User: What is the target?

Advisor: It is a ChsH2 C-terminal OB-fold domain-containing protein from Actinomycetes, possibly just one domain of it.

User: Here is the target sequence: MSTTTGDPRPRVRTGPDGVAVLGWRCTGCGYPVAQQVLTCPLCREPVADSAFSPEGEVWASTCLRVRVPGHTPPYAVAYVVLDDGPRVLVRTPGDRPLPPASRARVTGTSETGDLVAVPAEEES

And here is the starting 66-residue minibinder: DNNILYRLVEKIFRVIESNLKKHSDKSQLIQFPSQLQEEEGELYFEFIIKSPDGKIEKISVEIKLN

Backbone model:
Amino acid sequence: MSTTTGDPRPRVRTGPDGVAVLGWRCTGCGYPVAQQVLTCPLCREPVADSAFSPEGEVWASTCLRVRVPGHTPPYAVAYVVLDDGPRVLVRTPGDRPLPPASRARVTGTSETGDLVAVPAEEES
Amino acid sequence: DNNILYRLVEKIFRVIESNLKKHSDKSQLIQFPSQLQEEEGELYFEFIIKSPDGKIEKISVEIKLN
Repeated sequence: MSTTTGDPRPRVRTGPDGVAVLGWRCTGCGYPVAQQVLTCPLCREPVADSAFSPEGEVWASTCLRVRVPGHTPPYAVAYVVLDDGPRVLVRTPGDRPLPPASRARVTGTSETGDLVAVPAEEES
Repeated sequence: DNNILYRLVEKIFRVIESNLKKHSDKSQLIQFPSQLQEEEGELYFEFIIKSPDGKIEKISVEIKLN
């Protein structure tokens, strides 16, 4: 069995309580990261495994009309800041980008391994 | 390799982040195109940032895809 660490995309954990985004958090300053690193990019302390909320806020989003092998354009993509968590890159369904500052929720990964998020309505 | 799309998207957003940091860590992205289309193996796009002092700047980017 071989597990490559060259894939920069975050993993998700699905369980009875829903989805969590897996990553790391600095043991010194608490900085969250979605990509595996040995040391914190801010303070150089070690990082430890962490799980993050799948919900966050859209920072930027666009629709790409670019031919990429293994994928069919168009692709709606977004950069989402997870609550108390890292920024993550996601695909969204369809070809419509999400509004900046809107809520989004990571639901899983696509067949090609990309994180997928959907618009989330606020409920309290 | 099935992460090629991710790497392209990461490159696009990294350019935006780099330009924000270059100006100030308090600068804001206030306009980004709702779609990007490849033409002749390149992506060209513009975005707008606002500095904390209110200064507006338009940034142009060209990314070669091959």

Where does it sit?

Advisor: Its first helix lies across a target sheet bearing Trp59, Tyr79 and Leu89, and its second strand pairs with the target strand running from Thr62 to Arg65. Its N-terminal end lies near the target loops containing Pro8, Arg9 and Val68. All structures and outcomes here are computed, not measured. Each design makes substitutions in the parent, the best binder so far, and is compared with it.

User: Are Y6F, V9M, R14H and L20I together expected to enhance or reduce affinity?

Advisor: They are expected to enhance it, and this design becomes the parent. In the helix, Phe6 keeps tyrosine's contacts with target Pro8, Arg9 and Leu89, while Met9, like valine, rests on target Val77 and Leu89. Ile20 still meets target Trp59, and position 14 has no lasting contact either way. Shedding a hydroxyl and lengthening a nonpolar side chain may improve the fit, but no single substitution can be credited.

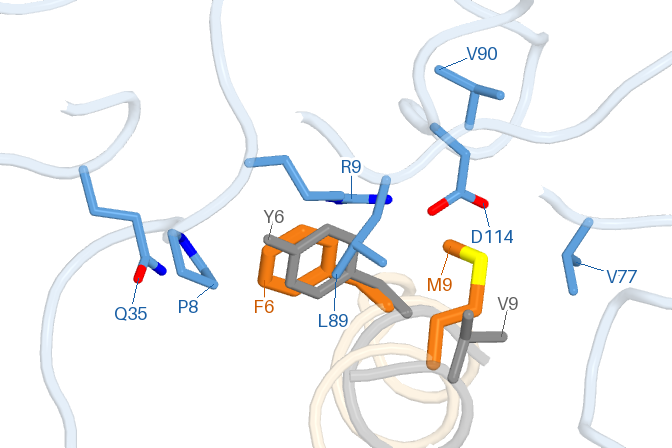
Y6F and V9M near target Pro8, Arg9, Val77 and Leu89, with old side chains gray, new ones orange and target residues blue. These views use one predicted model apiece and draw its polar contacts as dashes; the discussion ignores those that don't recur across predictions.

User: Do M9I and E38V make the association less stable?

Advisor: Yes, it is predicted to become much less stable. Ile9 keeps methionine's partners and adds target Leu64. In the second strand, however, Val38 retains only the contact with target Val66, losing glutamate's hydrogen bonds to the backbone of target Arg65 and Arg67. Frayed strand pairing is a plausible cause.

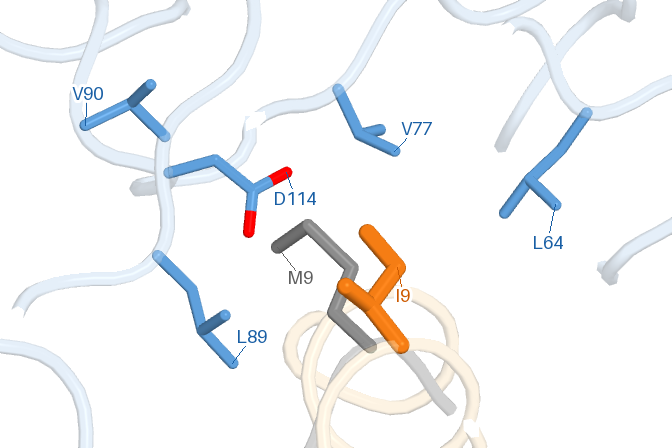
M9I near target Leu64, Val77 and Leu89.

User: How does Q35S alter recognition of the target?

Advisor: Predicted recognition is essentially unchanged, so the parent stays. This strand position keeps its backbone hydrogen bond to target Thr62 and its contact with Cys63. Glutamine's hydrogen bond to target Arg65 disappears, which suggests it contributes little.

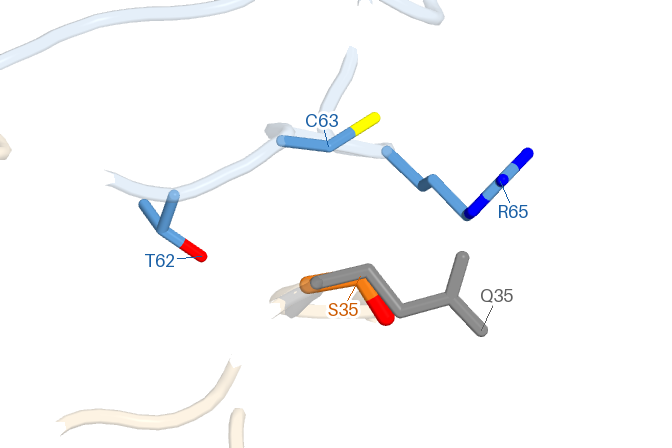
Q35S beside target Thr62, Cys63 and Arg65.

User: Which way do E17T and L29P shift affinity?

Advisor: Sharply downward in the prediction, and the binder shifts position. Helix residue Glu17 hydrogen-bonds to target Tyr79 and forms a salt bridge with Arg87, whereas the short, neutral threonine only grazes target Trp59. Pro29 loses leucine's contact with that tryptophan and may distort the binder's first strand.

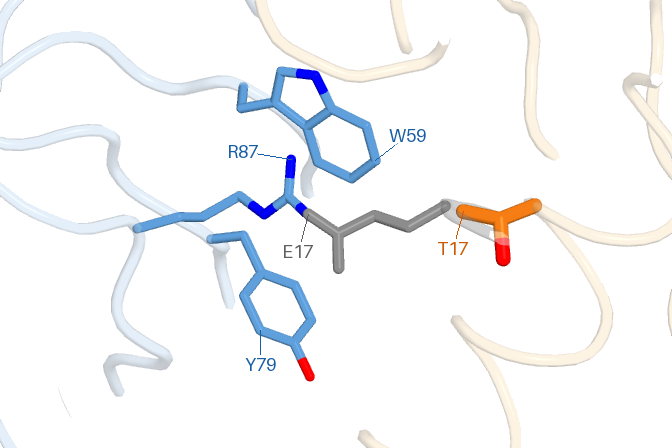
E17T near target Trp59, Tyr79 and Arg87.

User: Should F6L, R7T, F13M and F32H enhance or reduce affinity?

Advisor: They are expected to reduce it greatly, and no reliable bound arrangement emerges. In the parent, Phe6 and Arg7 touch target Pro8, Phe13 covers the sheet around target Tyr79, and loop residue Phe32 meets target Ser61 and Thr62. Replacing so much nonpolar ring surface at once may be too costly, but the culprit is unresolved.

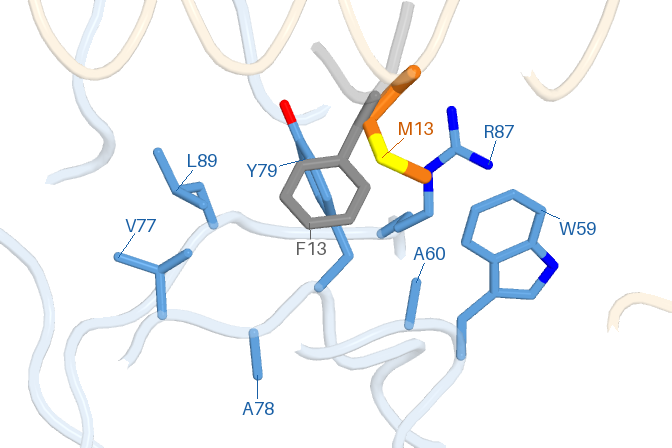
F13M among target Trp59, Val77, Tyr79 and Leu89.

User: Does F32S alone destabilise the association?

Advisor: Yes, the modelled association is less stable. Serine hydrogen-bonds to the backbone of target Ser61 but gives up the ring's packing against Ser61 and Thr62. Binder Leu29 also leaves target Trp59, and Glu17 leaves target Tyr79. The new polar bond apparently cannot repay the lost packing.

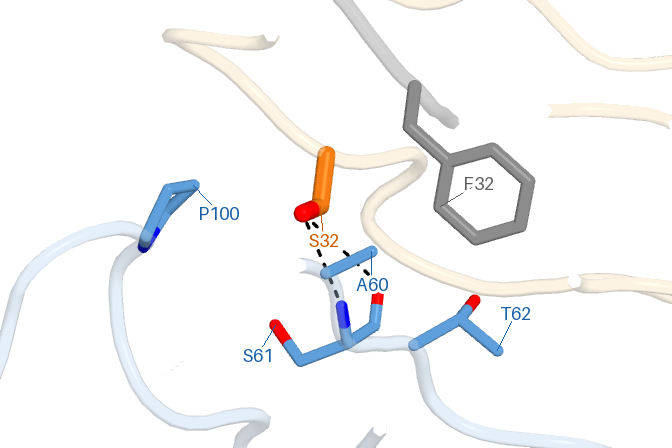
F32S near target Ala60, Ser61 and Thr62.

User: What do R7M, E10A, I20P and F32W do to recognition?

Advisor: It is predicted to worsen. Trp32 moves from phenylalanine's partners to target Trp59, Ala60 and Tyr79. Met7 only skims target Pro8, Ala10 loses glutamate's contact with target Leu89, and Pro20 loses isoleucine's with Trp59. Proline may disrupt the helix, so the larger ring is not necessarily to blame.

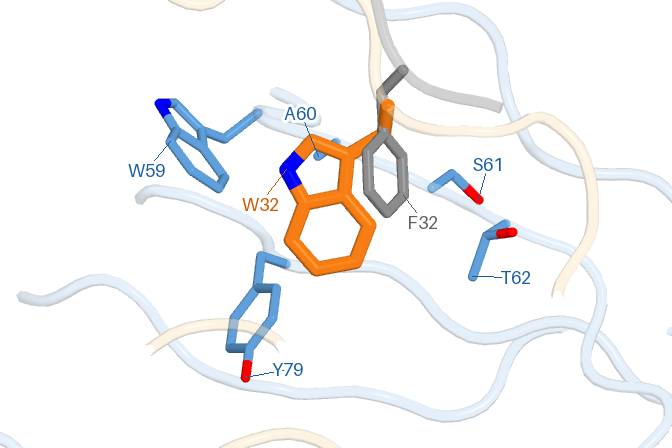
F32W near target Trp59, Ala60 and Tyr79.

User: Predict the direction in which I4A, I12E, L29F and L43Q shift affinity.

Advisor: Downward; affinity likely drops steeply, and the binder cannot be placed with confidence. In the parent, Ile4 meets target Val68 and Pro69, Ile12 brushes target Leu64, Leu29 meets target Trp59, and third-strand Leu43 meets target Val66. Putting charged and polar groups at 12 and 43 could disturb these nonpolar contacts or the binder's own core.

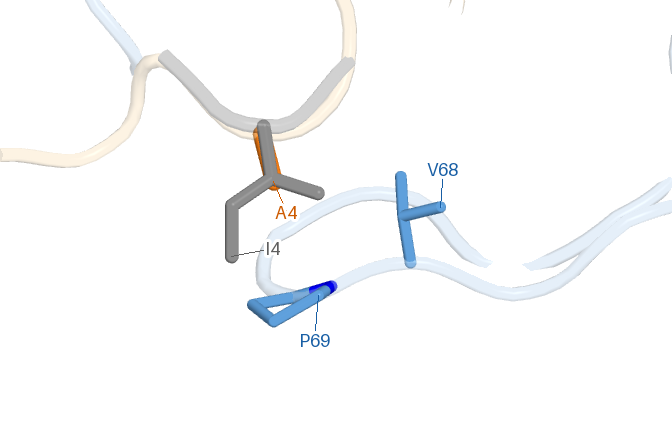
I4A beside target Val68 and Pro69.

User: Is the pair E10W and I12Y expected to be enhancing or reducing?

Advisor: It is expected to be strongly reducing, again without a dependable pose. The parent's Glu10 lies against target Leu89, and Ile12 is just within reach of target Leu64. Bulky rings may not fit at these helix positions, though there are no new contacts to confirm that.

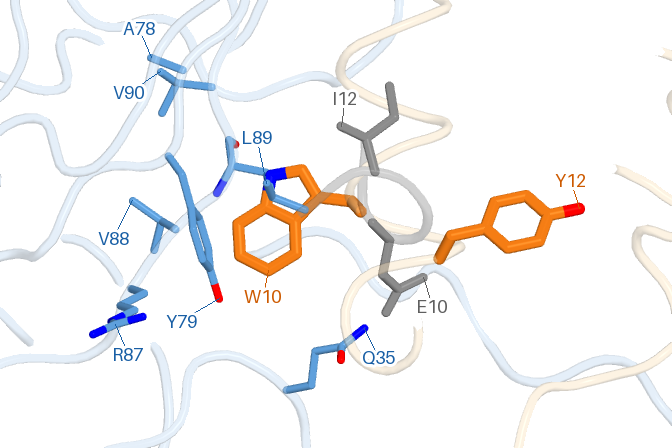
E10W and I12Y, overlaid on the parent's pose, near target Tyr79, Arg87 and Leu89.

User: Does Q35I make the association less stable?

Advisor: No, it is predicted to become more stable, and this is the new parent. Isoleucine keeps the backbone hydrogen bond to target Thr62 and packs against target Arg65, where glutamine made a hydrogen bond. Its branched side chain favors strands and may suit arginine's nonpolar stem, advantages serine lacks. Binder Phe13 and Phe32 also gain contact with target Trp59.

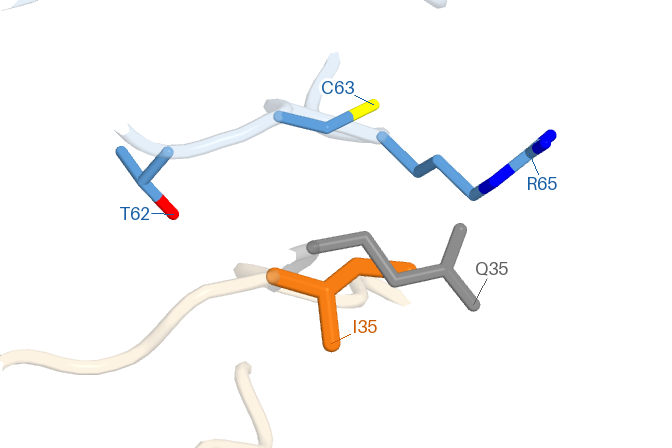
Q35I beside target Thr62, Cys63 and Arg65.

User: How does L36Y affect recognition?

Advisor: Modelled recognition worsens. Leucine nestles against target Thr62 and Leu64 while its backbone pairs with Cys63 and Arg65. Tyrosine loses all this and only brushes target Arg65 and Val66, suggesting that its ring is too large to let the strands pair here.

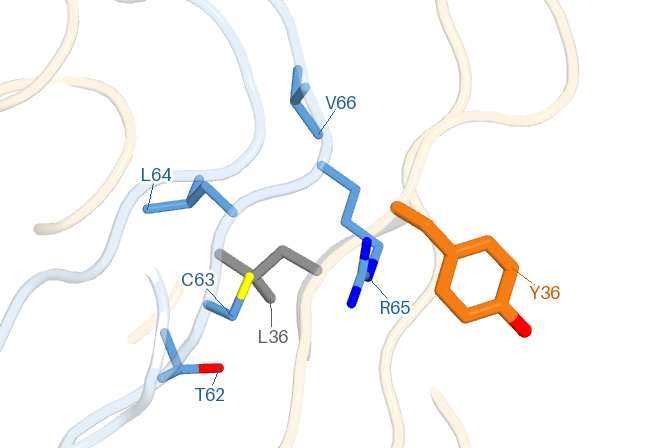
L36Y along the target stretch from Thr62 to Val66.

User: Which way does affinity move with F6Y, R7A, S34L and E38W?

Advisor: It is predicted to fall a long way, and the pose changes. Tyr6 adds a hydrogen bond to target Gln35, and position 7 has no stable contact before or after. Leu34 loses serine's backbone bonds to target Thr62 and Cys63, while Trp38 touches target Val66 and Val68 but loses the bonds to Arg65 and Arg67. The strand pairing seems to loosen at both ends.

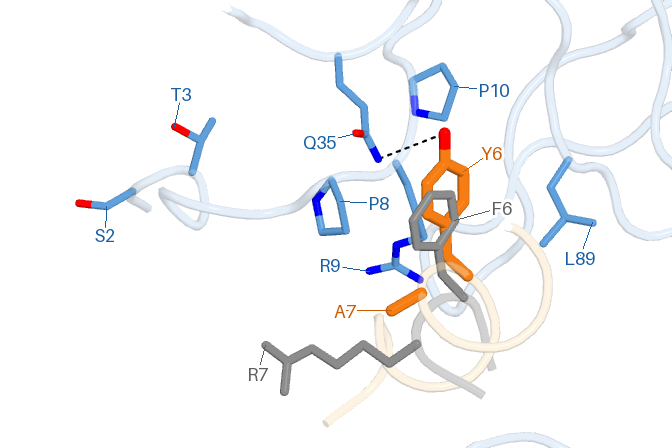
F6Y and R7A near target Pro8, Arg9, Gln35 and Leu89.

User: Would I4K and L8N enhance or reduce affinity?

Advisor: They are expected to reduce it. Lys4 keeps target Val68 but loses Pro69, and Asn8 loses leucine's faint contact with target Leu64. Polar side chains probably suit this nonpolar patch poorly. Farther away, binder Phe32 loses target Trp59, Ala60 and Tyr79.

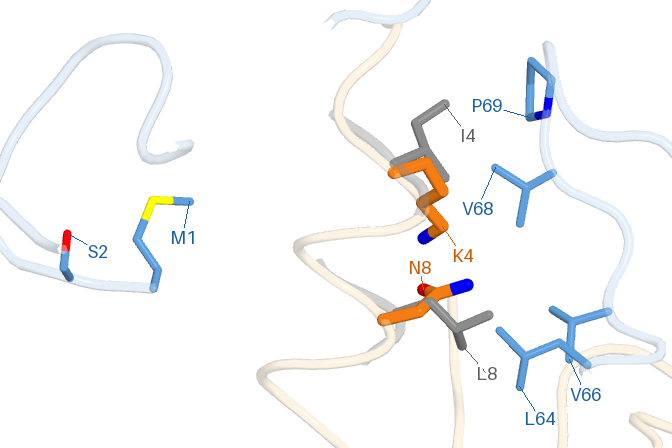
I4K and L8N near target Leu64, Val66, Val68 and Pro69.

User: Do D1E and L8P destabilise the association?

Advisor: Yes, severely in the prediction, leaving no trustworthy pose. The parent's Asp1 has no lasting target contact, and Leu8 only skims target Leu64, Val66 and Val68. Proline is the likelier cause, since it cannot donate the backbone hydrogen bond the helix needs.

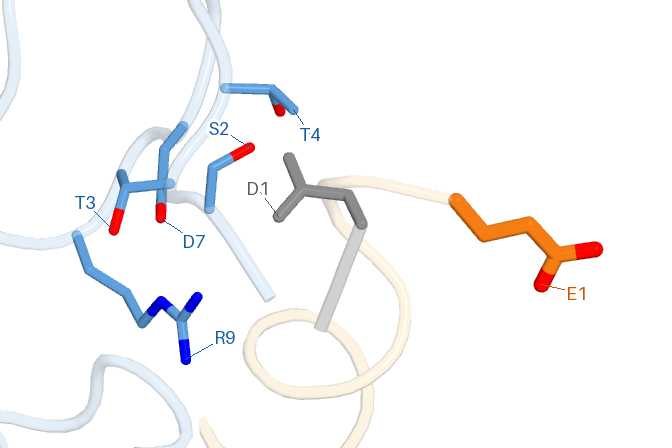
D1E near target Ser2, Thr3, Asp7 and Arg9.

User: How do F6V and L29H alter recognition?

Advisor: It is predicted to worsen greatly. Val6 keeps target Pro8, Arg9 and Leu89, though with a smaller side chain. His29 abandons target Trp59 for a hydrogen bond to Glu57 and contacts with Pro100 and Ala101, and binder Phe32 also leaves Trp59. Poorer nonpolar coverage at either place could be responsible.

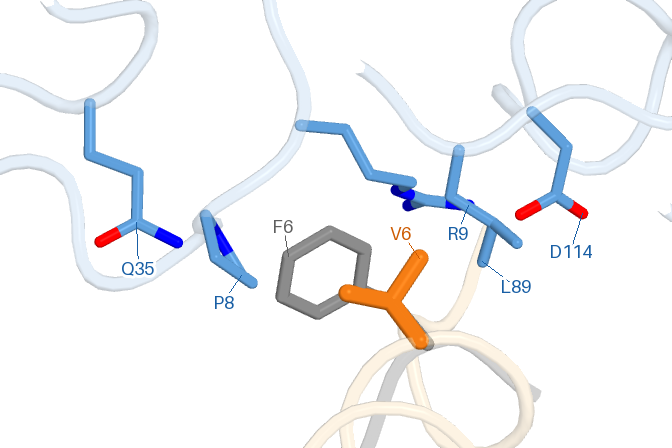
F6V near target Pro8, Arg9 and Leu89.

User: In which direction do N3Y and I4A shift affinity?

Advisor: Neither; affinity is likely about the same, and the parent stays. In the N-terminal loop, Tyr3 extends asparagine's contact with target Arg9 to Asp7 and Pro8. Ala4 keeps target Pro69 but loses Val68, and binder Asn2 loses hydrogen bonds to target Arg9 and Thr112. Gains and losses may cancel.

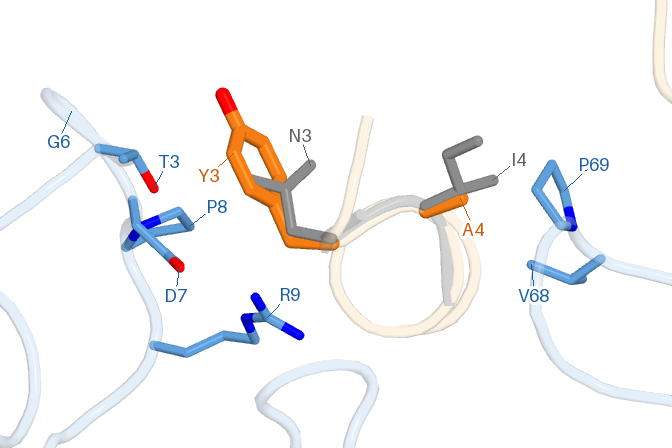
N3Y and I4A near target Asp7, Pro8, Arg9, Val68 and Pro69.

User: Are N3F and F13M expected to be enhancing or reducing?

Advisor: They are expected to be enhancing, and both are carried forward. Phe3 spreads along the target loop from Gly6 to Arg9, where asparagine touched only Arg9. Met13 keeps target Trp59 and Tyr79 but loses Arg87. The broader loop contact may explain the gain, though neither substitution appears alone. Evidently Met13, also present in an earlier design that lost its pose, can be tolerated.

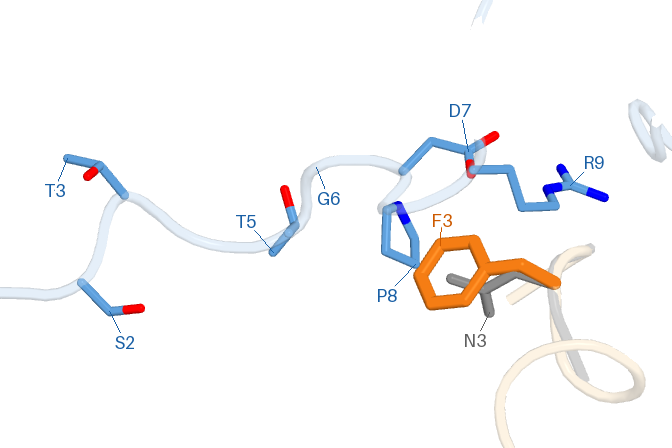
N3F beside target Gly6, Asp7, Pro8 and Arg9.

User: Which design is best overall?

Advisor: That last one, carrying N3F, Y6F, V9M, F13M, R14H, L20I and Q35I. It is predicted to bind far better than the starting design, with a confidently modelled interface.

Its sequence is: DNFILFRLMEKIMHVIESNIKKHSDKSQLIQFPSILQEEEGELYFEFIIKSPDGKIEKISVEIKLN

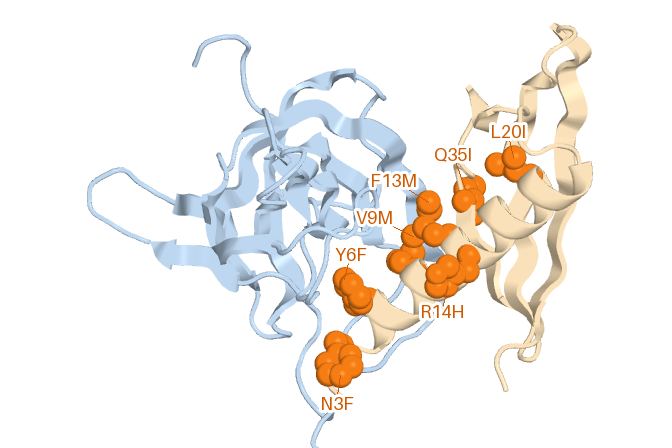
The final complex, with the target pale blue, the binder pale orange and side chains that differ from the start shown as orange spheres.

User: What does this target want from a binder?

Advisor: The predictions favor a nonpolar helix face beside a well-paired strand. Binder Phe3 and Phe6 cover target Pro8 and Arg9, Ile4 and Leu5 meet the region from target Val68 to Tyr75, and Met9 and Met13 lie on the sheet around target Tyr79. Leu29 and Phe32 provide nonpolar cover for target Trp59. Binder residues 33 to 38 hydrogen-bond along target Thr62 to Arg65, with isoleucine favored at 35, leucine at 36, and serine and glutamate worth keeping at 34 and 38.

The clearest things to avoid are serine at 32 and tyrosine at 36. On evidence from combined substitutions, the predictions also disfavor prolines in the helix or first strand, polar residues on the nonpolar patches, bulky rings at 10 and 12 together, and changes that loosen the strand pairing.